Tuning a minibinder against a Hymenobacter lipocalin-like protein

The target, a lipocalin-like domain-containing protein from Hymenobacter: MRTLLLTVLATGLLAACTPTAPDVSPEKTGTPPADDARLFGRMWLNSHESRPNETPTYRPENYTWTTPPQRYNMPIEGGDGFRLDADGKGAYIAPGIGTGPTTHPITWQRAEPGKSVFRLHVTDNSRPDMQLEVVSVDADRLTARYLP

The starting binder, a helical protein of 63 residues: DDELERLKRMMQEVEQNPDLDSSERQYLDEMKYIYRRNYLEGEGPFTDRQKAVFFAFLEALRQ

The site is mostly loops, with a few strand residues such as Tyr92 and Tyr146. The binder's second helix lies against target Asp80, Pro95, Ile97 and Arg127, while its third helix meets target Ile76, Glu77, Ile97 and Gly98. All structures and outcomes here are computed predictions about the interface, and none has been measured. Each mutant is made from the working design, the best so far, and compared with it.

What does E30F do to binding? Prediction: it impairs binding. Binder Glu30, on the second helix, rests against target Pro95 and Ile97 and forms a salt bridge with target Arg127. Phenylalanine is bulkier and cannot supply that charge pairing, and the mutant has no reliably modelled position on the target.

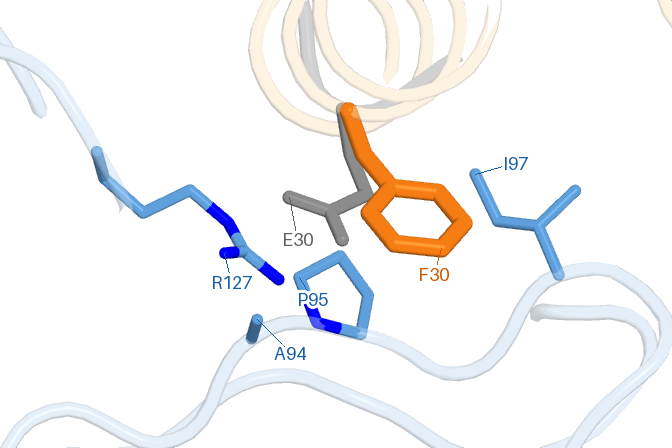
E30F laid onto the earlier pose near target Pro95, Ile97 and Arg127, with the old side chain gray, the new one orange and target residues blue. These views use one predicted model apiece and draw its polar contacts as dashes; the description keeps to bonds found in a majority of the models.

Which way, if any, does E30N move binding? Prediction: downward. Asparagine is polar but shorter and uncharged, and again no convincing complex emerges. Since a large ring and a small amide both fall short, the glutamate's charge and reach toward target Arg127 probably matter. Glu30 stays.

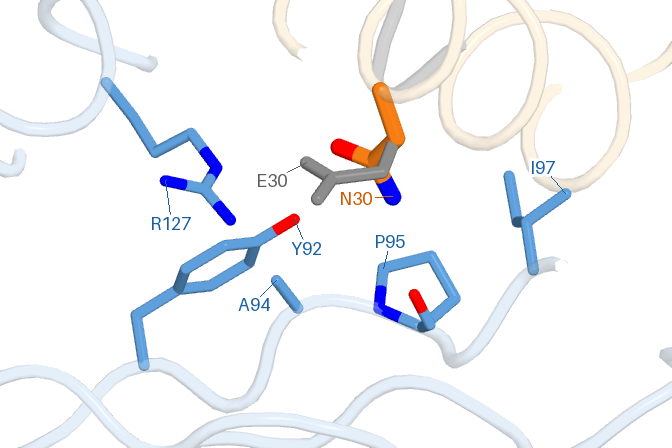
E30N laid onto the earlier pose near target Pro95, Ile97 and Arg127.

Does Q26L strengthen the binder's hold? Prediction: yes, it does. Binder Gln26, on the second helix, hydrogen bonds to target Asp80 and Tyr92 and leans on Asp80 and Tyr146. Leucine gives up both bonds but keeps the packing. A nonpolar side chain may suit the spot beside the Tyr146 ring, as it costs less to pull out of water. Q26L joins the working design.

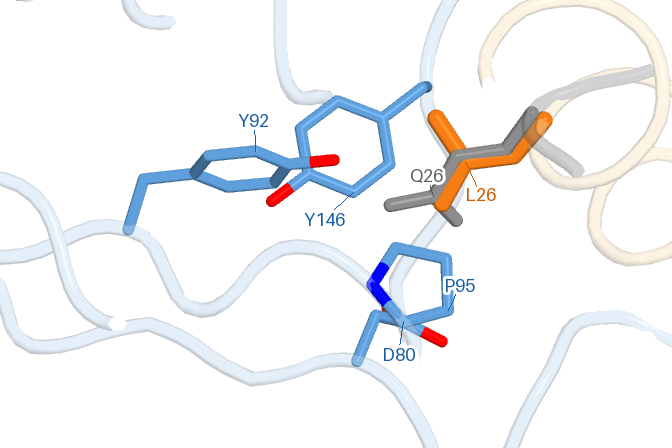
Q26L among target Asp80, Tyr92, Pro95 and Tyr146.

Do D19N, E24A and Y27W together give stronger binding than the working design? Prediction: no, binding weakens greatly. Binder Asp19, in a loop, only grazes target Asn53. On the second helix, Glu24 hydrogen bonds to target Asn73, and Tyr27 bonds to target His48 while nestling against Pro75, Pro95 and Ile97. The mutant's placement is uncertain. Tryptophan's extra bulk and missing hydroxyl are plausible causes, but the three swaps cannot be separated.

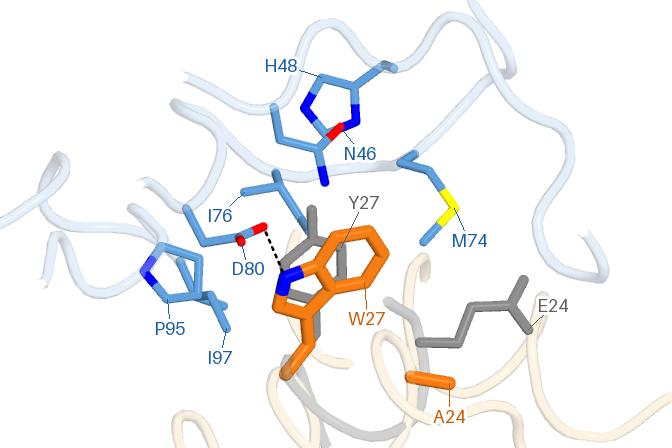
Y27W and E24A, with target residues including His48, Asp80, Pro95 and Ile97.

After F57W, does the binder hold on more or less tightly? Prediction: apparently neither. Binder Phe57, on the third helix, only brushes target Asn73 in the working design. Tryptophan reaches target Pro75, but binder Arg49 loses its hydrogen bond to the backbone of target Gly98. The changes may offset each other, and Phe57 is kept.

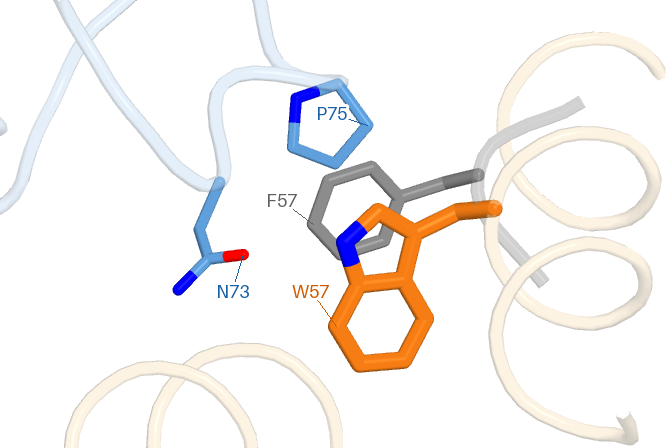
F57W beside target Asn73 and Pro75.

How does S23T affect binding? Prediction: it improves binding greatly. Serine and threonine at this second-helix position both hydrogen bond to target Asn46, and the larger changes come a turn away. Binder Tyr27 leaves target Pro75, gains packing with Ile76 and Asp80, and bonds to the Asp80 backbone, while binder Glu24 loses its bond to target Asn73. Threonine's added methyl group may settle the helix into a better fit. S23T is carried forward.

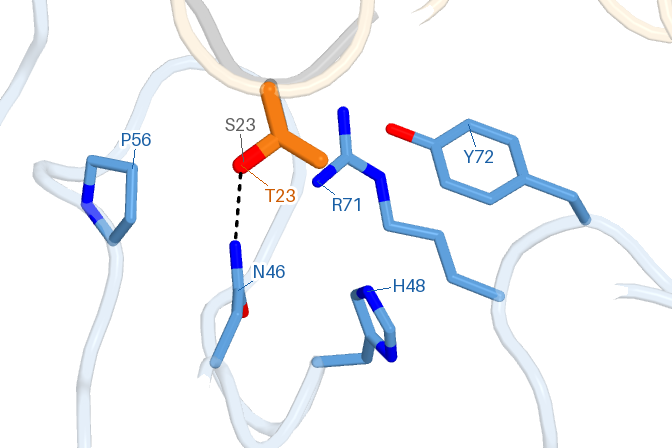
S23T with target residues including Asn46, His48 and Pro56.

In what direction do Y27R, F46L and V53T move binding? Prediction: sharply downward. Binder Tyr27 now hydrogen bonds to target His48 and Asp80 and fits against Ile76 and Pro95. Binder Phe46, in a loop, makes no lasting target contact, and Val53, on the third helix, sits on target Ile97 and Gly98. The mutant finds no dependable binding position. Losing the well-connected tyrosine is the obvious suspect, though this mutant alone cannot establish that.

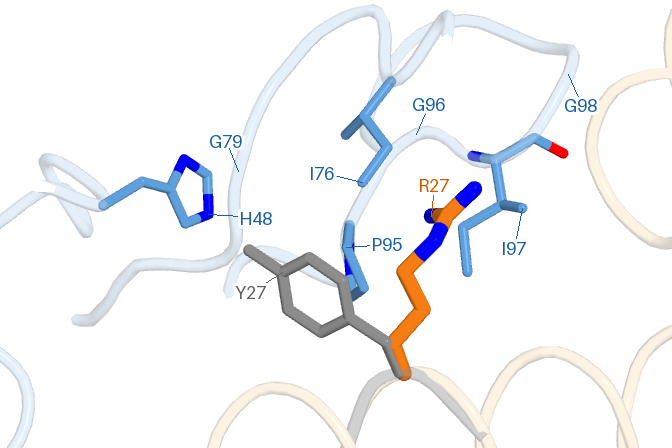
Y27R laid onto the earlier pose, with target residues including His48, Ile76 and Pro95.

Do D29M, I34L and L61F tighten the binder's grip? Prediction: no, it gets much weaker. On the second helix, Met29 reaches target Pro128 where aspartate had no stable partner, and Leu34 skims target Ile97 just as isoleucine did. Position 61, on the third helix, stays clear of the target. Meanwhile binder Tyr27 loses its hydrogen bonds to target Asp80, and binder Phe57 loses target Ile76. The swaps seem to disturb the central fit indirectly, though which is responsible is unknown.

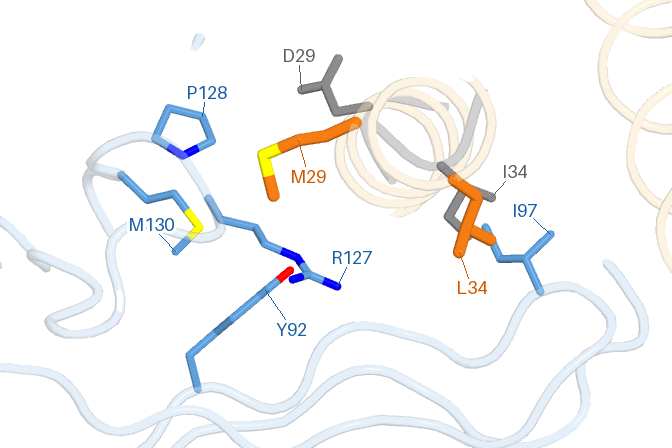
D29M and I34L, with target residues including Ile97, Arg127 and Pro128.

Does Y27R alone bind more strongly than the working design? Prediction: no, binding weakens. Arginine might in principle pair with target Asp80, but it keeps no consistent target contact, and the binder sits differently. A flexible, charged chain apparently cannot replace a flat ring that both packs and hydrogen bonds. This swap probably explains part of the predicted loss in the earlier triple mutant.

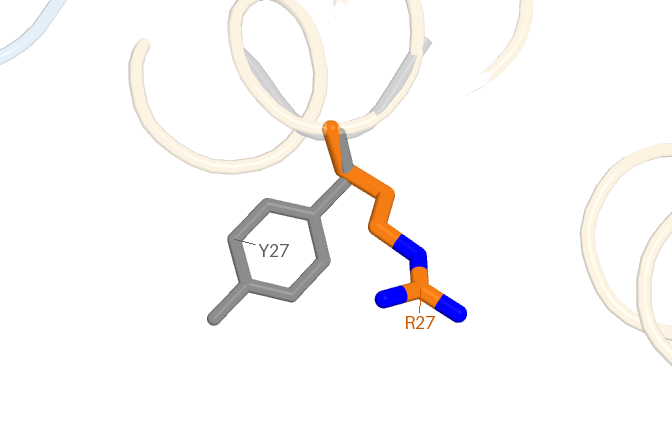
Y27R with the old binder laid onto the new pose and no target residue close enough to draw.

With V53T alone, is binding tighter or looser? Prediction: neither, it seems. Threonine has nearly the shape of valine and covers the same target residues, Ile97 and Gly98. Shape appears to be enough here, even with a hydroxyl in place of a methyl. The working design keeps Val53.

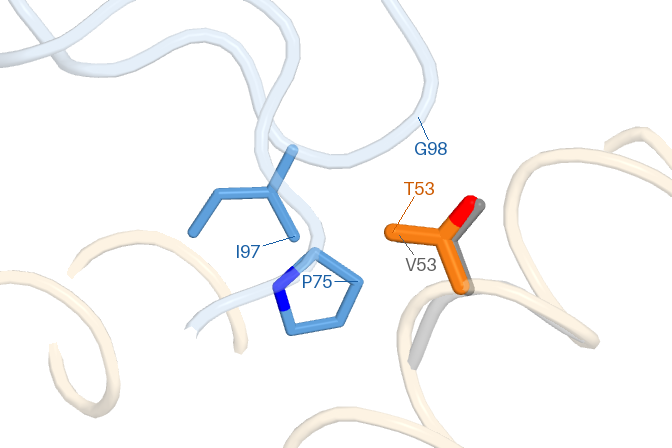
V53T near target Pro75, Ile97 and Gly98.

What is the effect of A52S? Prediction: binding is essentially unchanged. Neither alanine nor serine at this third-helix position engages the target, so the new hydroxyl has no partner across the interface. The swap is not adopted.

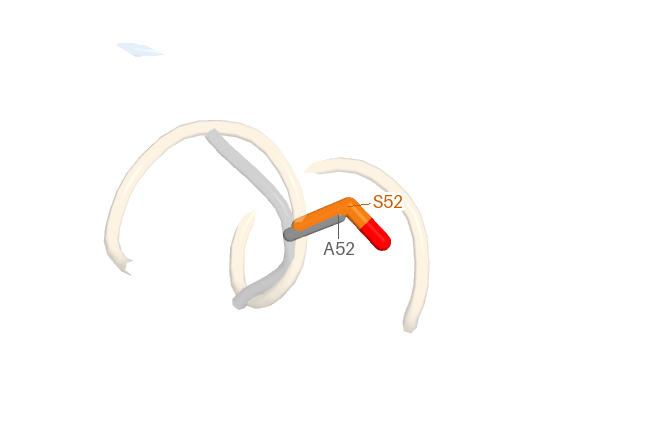
A52S, with no target residue close enough to draw.

Does R49G shift binding up or down? Prediction: it stays about where it was. Binder Arg49, on the third helix, forms a salt bridge with target Glu77 and a hydrogen bond to the backbone of target Gly98. Glycine loses both, so the contacts do not explain the result. Perhaps water competes well for these partners, leaving the bonds worth little. Arg49 remains.

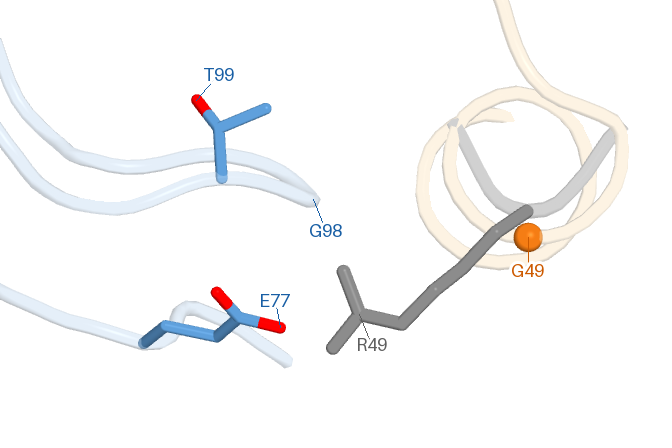
R49G near target Glu77, Gly98 and Thr99.

Does L61K strengthen the hold on the target? Prediction: no, it weakens it. Binder Leu61 has no regular target contact, and lysine only glances off target Asn73. However, binder Phe57, one turn away, loses its packing on target Ile76. That contact also vanished in the mutant containing L61F, so Leu61 may help hold its neighbour in place.

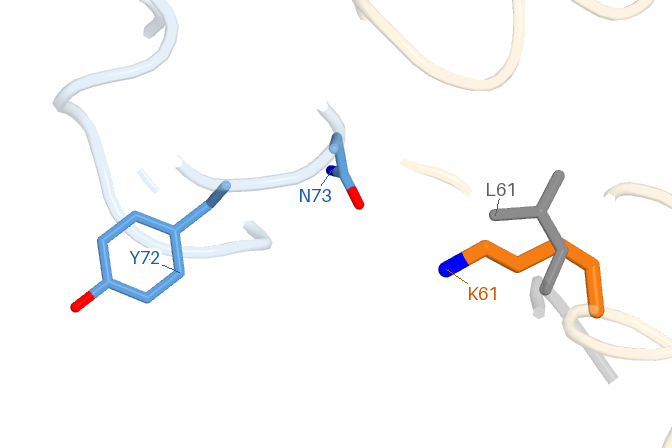
L61K beside target Tyr72 and Asn73.

Does D2P bring stronger binding? Prediction: no, it roughly matches the working design. Position 2 is at the start of the binder's first helix, where proline is usually tolerated, and neither residue meets the target. The swap is left out.

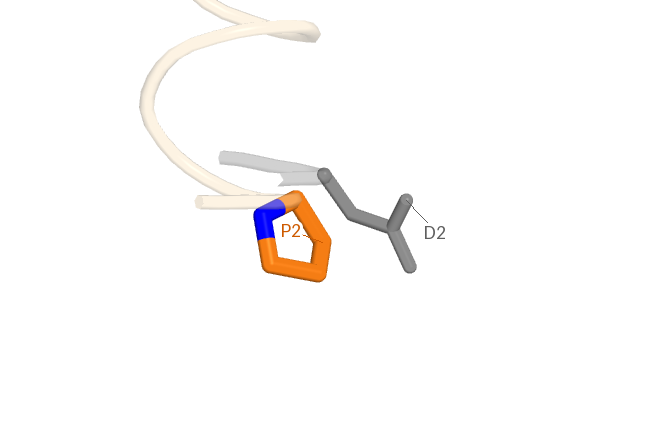
D2P, with no target residue close enough to draw.

After E24D, does the binder cling more or less firmly? Prediction: it looks about the same. Binder Glu24 now rests against target Tyr72. The shorter aspartate hydrogen bonds to Tyr72 and forms a salt bridge with target Arg71, and binder Ala56 picks up target Met74. The new polar contacts may only repay the cost of shedding water. Glu24 is retained.

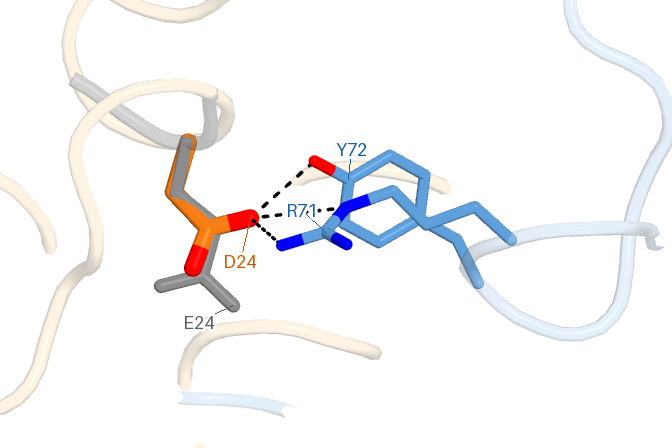
E24D beside target Arg71 and Tyr72.

What do L4Q, V53T and F57L together do to binding? Prediction: they improve it. Position 4, on the first helix, is away from the target before and after. Thr53 keeps valine's packing on target Ile97 and Gly98 and adds a hydrogen bond to target Glu77. Binder Phe57 lay on target Met74 and Ile76, whereas Leu57 fits against Pro75, Ile76 and Ile97, and binder Ala56 also gains Pro75. The smaller leucine may let the third helix seat more closely. V53T alone made little predicted difference and lacked the Glu77 bond, so the credit belongs to the combination. All three swaps are kept.

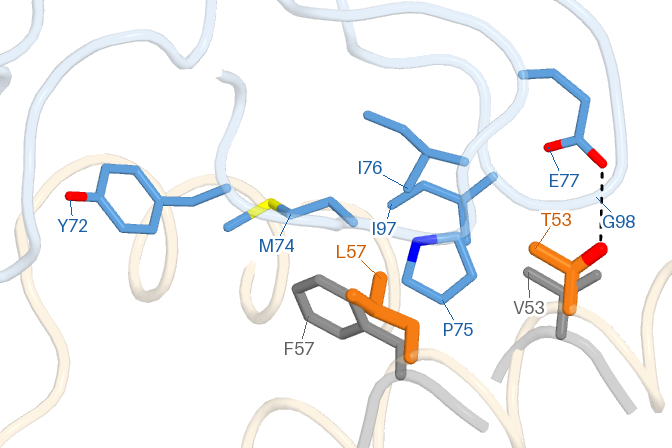
V53T and F57L, with target residues including Pro75, Ile76, Glu77 and Ile97.

This last mutant is the best overall, carrying L4Q, S23T, Q26L, V53T and F57L. Its interface is modelled with confidence, and it is predicted to bind far better than the starting binder.

Its sequence: DDEQERLKRMMQEVEQNPDLDSTERLYLDEMKYIYRRNYLEGEGPFTDRQKATFFALLEALRQ

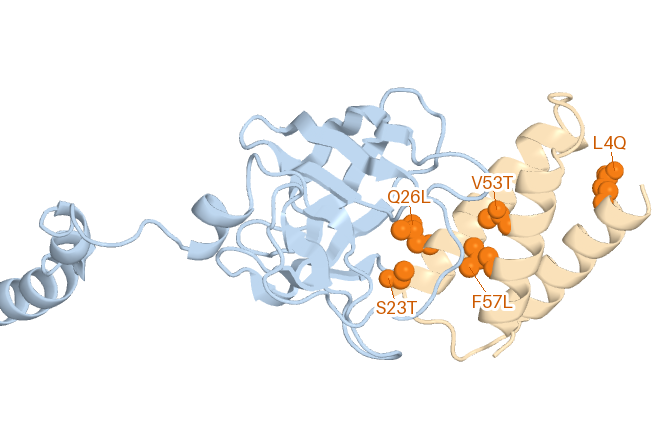
The whole final complex, with the target pale blue, the binder pale orange and side chains that differ from the start as orange spheres.

So what does this target want? On the binder's second helix, the predictions favor threonine at 23 to bond with target Asn46, and nonpolar leucine at 26 beside target Tyr146. They favor tyrosine at 27, packing on target Ile76 and Pro95 while bonding to His48 and Asp80, and glutamate at 30 to pair with target Arg127. Around target Pro75, Ile76 and Ile97, they favor mostly nonpolar cover from binder Met31, Phe54 and Ala56, with Leu57 and Thr53 supported as part of a combination. Binder positions 2, 49 and 52 tolerate the swaps tried, as does 24 with aspartate.

The predictions argue against removing the charge at binder position 30, putting arginine at 27 or lysine at 61, and making peripheral changes that pull Tyr27 away from target Asp80. They reward a well-seated central interface more consistently than extra salt bridges around it.